# Mutating a minibinder against an Arthrobacter Hpt domain-containing protein

Target, an Hpt domain-containing protein from Arthrobacter: MTLGDAAGKPPTGAAQPDRGAGQPPSGAQPGPPQVLDQSKLQELVVHVGRTAAATFASNFLALLQDRLTQVQTALGTANLAAALGAVLSLKTSSAMVGAEQLTRYCTGLEKELREGRIPNADALPRIAADLRPALTDVLASMPPDADG

Starting minibinder: NFKDALEKFVKDFEAMIAKDKSEEDMRKGFDEFLDKFPNDEKLREQLKKFFRYFLKVYKKFKK

Folding the sequences together gives this model.
């Protein structure tokens, strides 16, 4: 049996059961989730416009610490419903601005919460600390404040 | 003002997500939110664009 679909890079529909072309299966690793995926932010711009997208992203940054605190407090008090709600809110907003690392991390938290477990969220502060300058730099390259 | 309306929209939408509202309830809640701006067609259209995209993103997560 050839290993046509086993590589760490699935070449076609990722589909053939098992192994990979010209590969070895443990070839170059795919990168980790991006701190900020500008293509997702550009997708937001396409759907709502540049000014509206910048306003949303700026608001996201302004509220980011509060959102992290909501998650951490709900987890610390073992309030699964509040934690799930806070995590879903953070996940959705982070995906909107293209914060793929934070989005992926929230997906893991969500899975554990839906299974009835209190996840460990100790990486949230570091993930947010990496995101803040990346998103701030992108916002600085967008048009000036466009109220109205 | 668009900035103020957007901030209220985002908070309302996130609250509905946090309460695990159904898509039907979210659409109903959004329609009620739009009724606050009956004479501002540009604002209503911009808010509709946000709502459709927020739903698209949120539904992608549930699949």
């Amino acid at each position: 049996m050839t290993l046509g679909d086993a590589a760490g890079k699935p070449p076609t529909g990722a589909a053939q059961p098992d192994r990979g072309a010209g590969q070895p299966p443990s070839g170059a690793q795919p990168g980790p989730p991006q701190v900020l995926d500008q293509s997702k932010l550009q997708e937001l711009v396409v759907h709502v416009g540049r000014t509206a997208a910048a306003t949303f992203a700026s608001n996201f940054l302004a509220l980011l610490q509060d959102r992290l605190t909501q998650v951490q407090t709900a987890l610390g008090t073992a309030n699964l419903a509040a934690a799930l709600g806070a995590v879903l809110s953070l996940k959705t907003s982070s995906a909107m601005v293209g914060a793929e690392q934070l989005t992926r991390y929230c997906t893991g938290l969500e899975k554990e919460l839906r299974e009835g477990r209190i996840p460990n969220a100790d990486a949230l502060p570091r993930i947010a600390a990496d995101l803040r300058p990346a998103l701030t730099d992108v916002l600085a390259s967008m048009p000036p404040d466009a109220d109205g | 003002n668009f900035k103020d309306a957007l901030e209220k929209f985002v908070k309302d939408f996130e609250a509905m997500i946090a309460k695990d509202k159904s898509e039907e309830d979210m659409r109903k809640g959004f329609d009620e939110f739009l009724d606050k701006f009956p004479n501002d067609e540009k604002l209503r259209e911009q808010l509709k664009k946000f709502f459709r995209y927020f739903l698209k993103v949120y539904k992608k997560f549930k699949k």

All structures and binding changes here came from a computer model's assessment of predicted interfaces, and none was measured.

## Helix 3 and the target surface near T92 and V48

With the binder mutation Y58S, binding was expected to stay level with the parent sequence, meaning the best design so far, here the starting one. The tyrosine had only grazed target T92, and serine made no lasting contact. Binder F54 also lost touch with target F56, at no apparent cost. Variants that merely tied, like this one, were not carried forward.

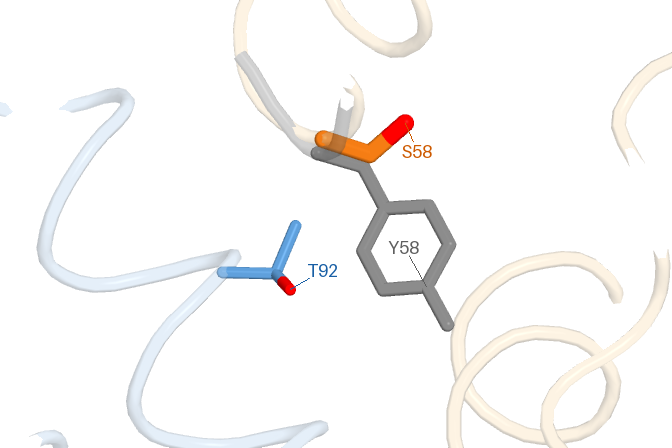
Y58S beside target T92, with the old side chain in gray, the new one in orange and the target in blue. Each close-up shows one of several predicted models, with close polar atoms joined by dashes; the text follows the consensus of the predictions, so the two can differ.

The F50L variant was predicted to be as good a binder as the parent sequence. The phenylalanine had rested against target V48, A52 and F56, whereas leucine reached only V48. The ring's wider reach across this hydrophobic patch seemed dispensable.

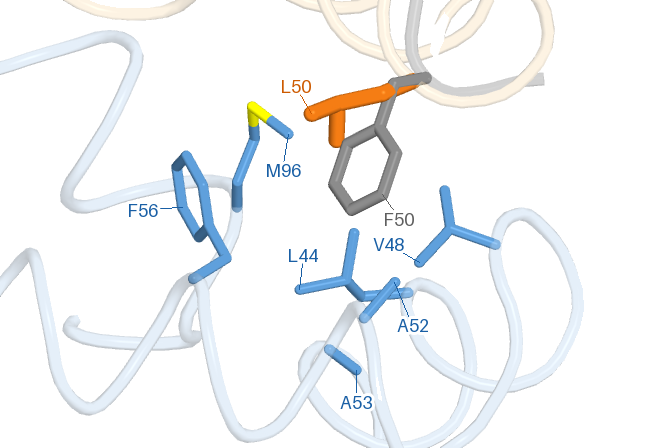
F50L among target residues including V48, A52 and F56.

Modelled binding after F50Q was tentatively unchanged. Glutamine likewise kept only target V48, and contacts shifted elsewhere. Binder L6 traded target F56 for A52, binder F2 lost target A52, and binder E14 stopped leaning on target S89. Binder Q46 gained a hydrogen bond to the backbone of target V48, which may have offset the losses.

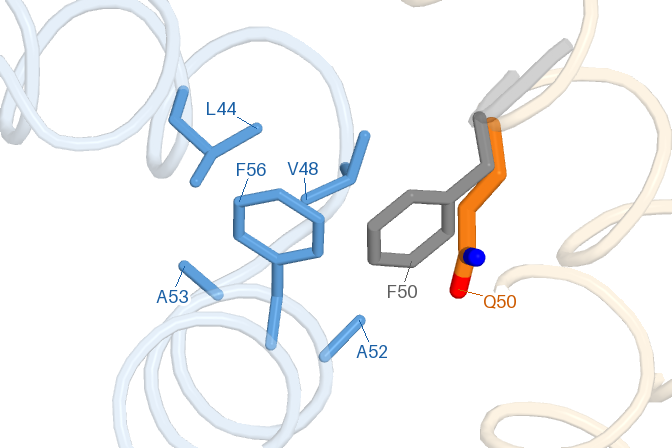
F50Q with target L44, V48, A52, A53 and F56.

## Helices 1 and 3 around target V48, T55 and F56

Once K3N was introduced in helix 1, binding was expected to match the parent sequence. Asparagine stayed against target T55, as lysine had, and added a hydrogen bond to it. Such a bond often gains little, because both partners give up bonds to water to form it.

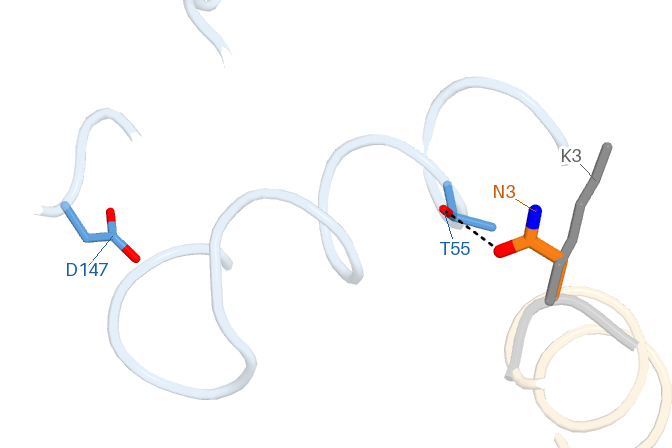
K3N with target T55 and D147.

The K49R variant, in helix 3, bound as well as the parent sequence in the model. Both long, positively charged side chains lay against target V48, so the local chemistry hardly changed. Binder F54 again lost target F56 without a visible penalty.

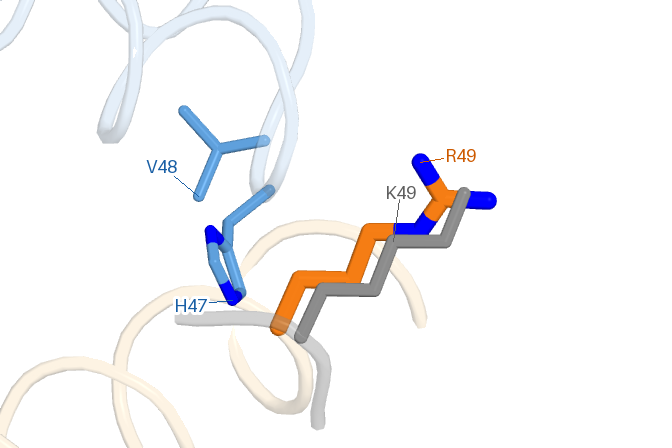
K49R next to target H47 and V48.

Predicted binding after E7R appeared unchanged. Glutamate and arginine each just brushed target N59 from helix 1. That a charge reversal made so little difference suggested that neither charge had a strong partner there.

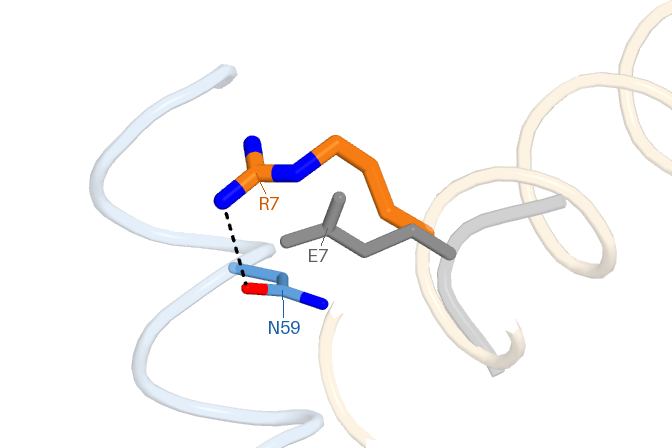
E7R near target N59.

With V10I, affinity was expected to remain at the level of the parent sequence. Valine and isoleucine both sat against target F56. There seemed to be room for the extra carbon, but it reached no new target residue.

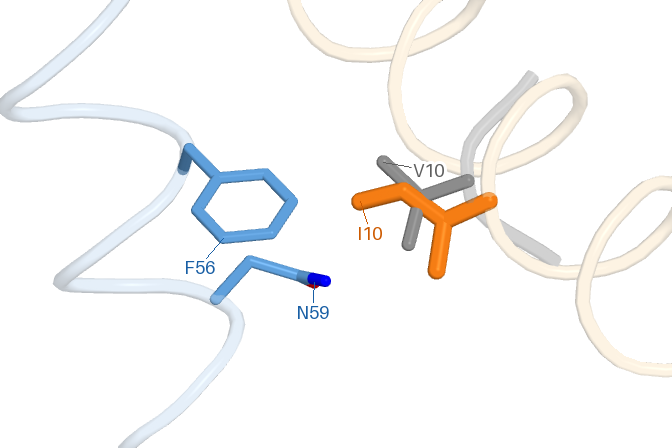
V10I with target F56 and N59.

The E7Y variant was computed to bind about as well as the parent sequence. Where glutamate had skimmed target N59, tyrosine settled against target L63. A ring against a leucine is a reasonable hydrophobic pairing, and the contacts did not explain why it brought no gain.

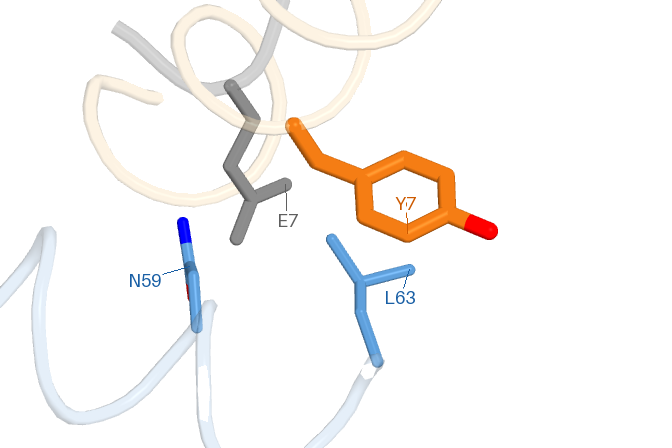
E7Y with target N59 and L63.

Binding after L6I was provisionally predicted to be unchanged. Isoleucine met target T55 and F56 from helix 1 just as leucine had. The site apparently accepted either branching pattern in a hydrophobic side chain of this size.

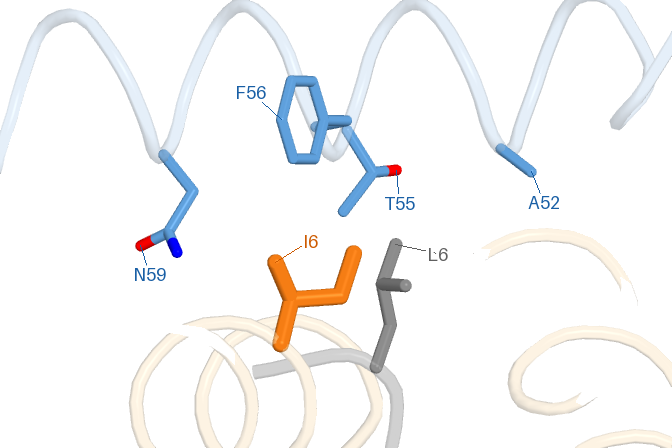
L6I among target A52, T55, F56 and N59.

Once F50Y was made in helix 3, binding was expected to decrease relative to the parent sequence, and the mutation was dropped. Tyrosine kept target F56 but lost V48 and A52. Binder F54 also lost target F56, though that had been harmless before. Polarity alone was an unlikely cause, since glutamine had been tolerated here. More plausibly, a hydroxyl on a rigid ring fitted poorly and drew the side chain away from target V48, which phenylalanine, leucine and glutamine had all touched.

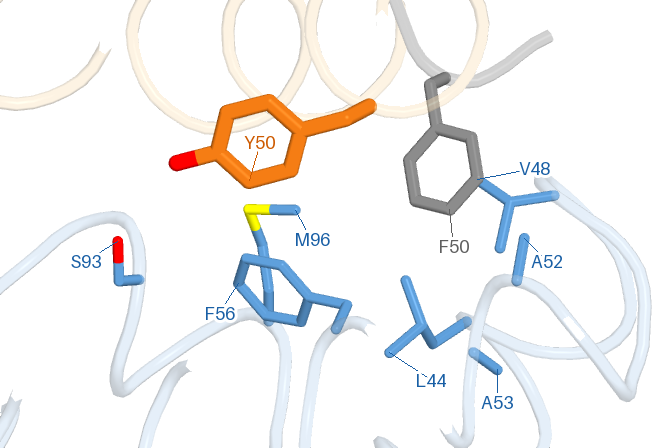
F50Y among target residues including V48, A52, F56 and M96.

## The salt bridges to target R67 and E43

The E14D variant was predicted to be a better binder than the parent sequence, and it became the new parent. In helix 1, glutamate had formed a salt bridge with target R67, leaned on target S89 and hydrogen bonded to target S93. Aspartate kept the salt bridge and exchanged the other contacts for a hydrogen bond from its own backbone to S89. Binder F54 lost target F56 once more. Being one carbon shorter and less flexible, aspartate may have held the same charge in a better position against the target.

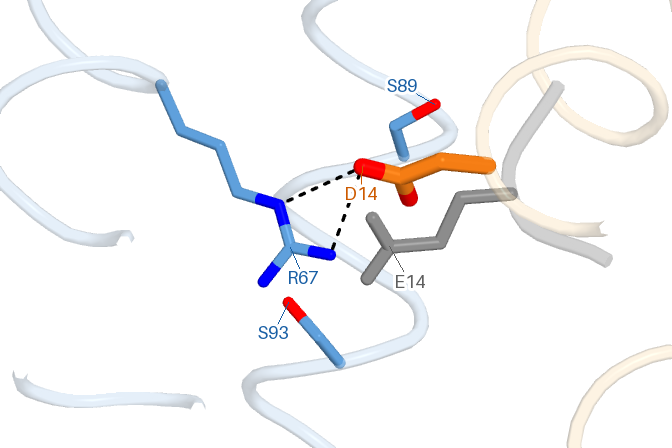
E14D with target R67, S89 and S93.

Modelled binding after K56F, made on the parent sequence now carrying D14, was tentatively unchanged. The helix 3 lysine's salt bridge to target E43 disappeared, and phenylalanine found no stable partner. Meanwhile, binder F54 regained target F56, and binder D14 lay against target S89, hydrogen bonding through its side chain in place of its backbone. Either the bridge was worth little or these shifts made up for it.

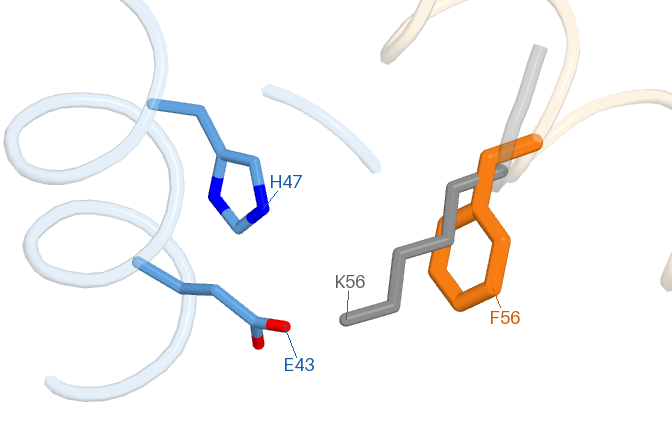
K56F near target E43 and H47.

With D14H, binding was expected to fall below that of the parent sequence, so aspartate stayed. Histidine touched target R67 and S89, kept the backbone hydrogen bond to S89, and added hydrogen bonds to target S93 and the S89 backbone. Binder F54 also recovered target F56. However, a mostly neutral histidine could not keep the salt bridge to R67 that both acidic residues had made. The charge pairing probably mattered more than the added contacts.

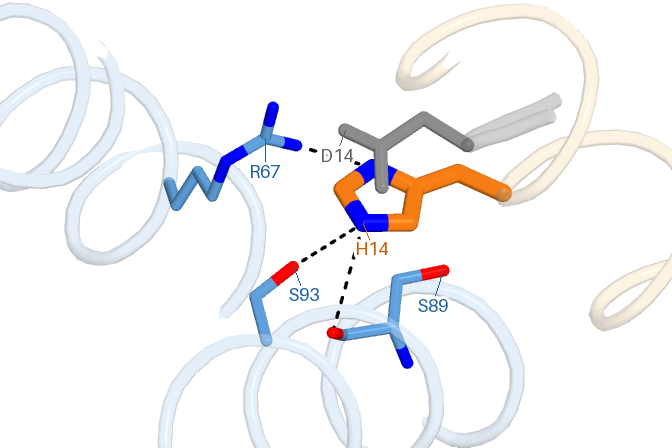
D14H with target R67, S89 and S93.

## The start of helix 1 and the end of helix 3

The K3L variant was modelled as an equally good binder to the parent sequence. Leucine lay against target T55, as lysine and asparagine had. Charged, polar and hydrophobic side chains all seemed to serve at this binder position.

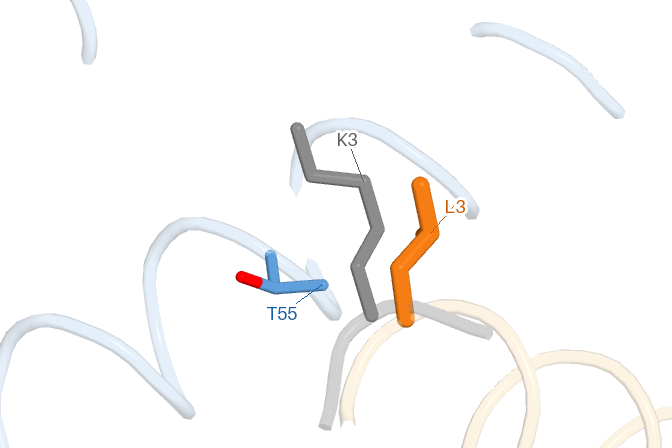
K3L beside target T55.

Predicted binding after F61Y appeared reduced, and the variant was set aside. In the parent sequence, the phenylalanine had nestled against target K91, T92, A95 and T103. Tyrosine lost T92, kept the others and made a hydrogen bond from its backbone to K91, while binder I17 picked up target S89. The hydroxyl may have made the ring too long or too polar to sit well against T92.

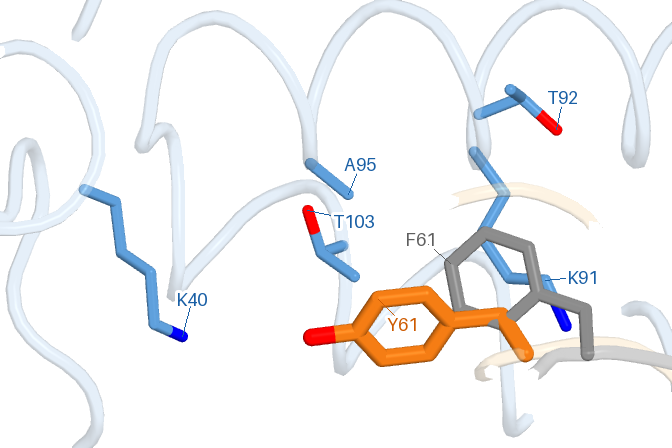
F61Y among target K40, K91, T92, A95 and T103.

Once K56Y was in place, binding was expected to hold level with the parent sequence. Like phenylalanine, tyrosine gave up the salt bridge to target E43 and made no persistent contact. Binder D14 again rested on target S89 and switched to a side-chain hydrogen bond, and the backbone of binder K3 gained a hydrogen bond to target N59. This supported the idea that the bridge to target E43 mattered less than the one to R67.

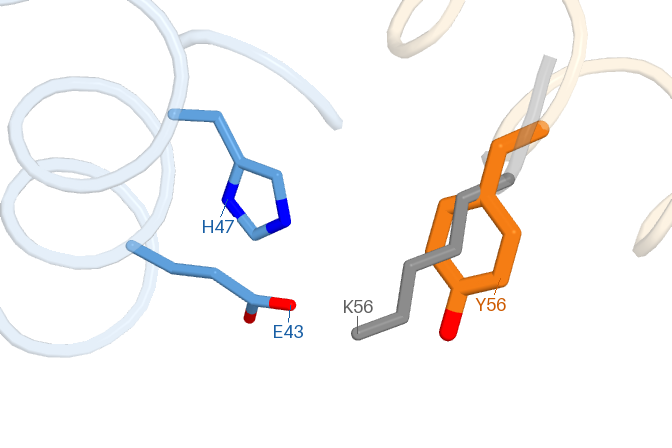
K56Y near target E43 and H47.

The F61L variant was computed to be a better binder than the parent sequence, and the mutation was kept. Leucine held target K91, T92 and A95 but no longer reached T103, and binder F54 lost a contact with target T92. The contacts alone did not explain the gain. A smaller aliphatic side chain may simply have fitted this surface with less strain, which would agree with the predicted order of leucine, then phenylalanine, then tyrosine.

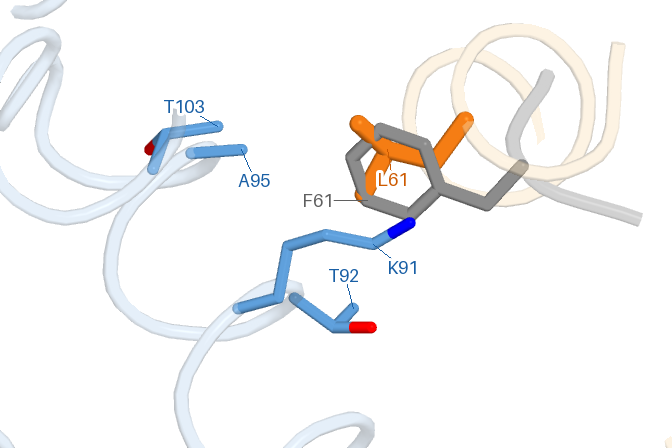
F61L with target K91, T92, A95 and T103.

## The whole interface

The best design combined E14D and F61L. It was predicted to bind far better than the starting minibinder, and its interface was modelled with confidence.

Final sequence: NFKDALEKFVKDFDAMIAKDKSEEDMRKGFDEFLDKFPNDEKLREQLKKFFRYFLKVYKKLKK

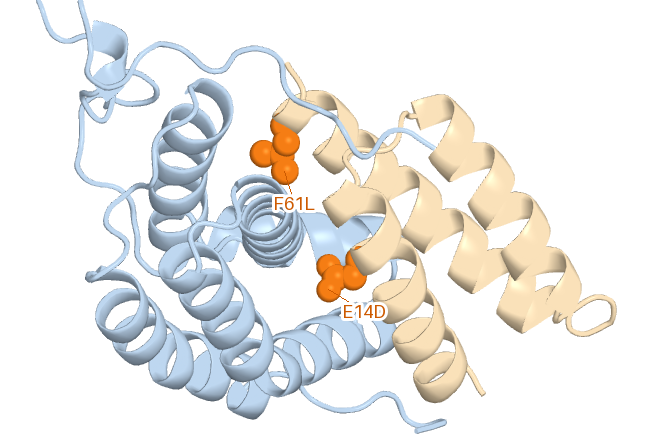
The final complex, with the target in pale blue, the binder in pale orange and the side chains from E14D and F61L as orange spheres.

The predictions favored an acidic residue at binder position 14, preferably the short aspartate, paired with target R67 and lying beside S89. At binder position 61, they favored a medium-sized aliphatic side chain against target K91, T92 and A95.

Much of the remaining modelled interface was hydrophobic. Binder L6 and V10 covered target F56, and each could be isoleucine. Binder position 50 accepted phenylalanine, leucine or glutamine, all of which reached target V48. Binder Y53, F54 and V57 gathered around target M96, and binder I17 met target L88 and T92, while binder D20 formed a salt bridge with target R114. These last positions were never mutated, so their preferences remained untested.

Binder positions 3, 7, 49, 56 and 58 tolerated every replacement tried, without predicted benefit. The changes to avoid, according to the predictions, were tyrosine at binder position 50 or 61 and trading the negative charge at position 14 for histidine, even with its extra hydrogen bonds.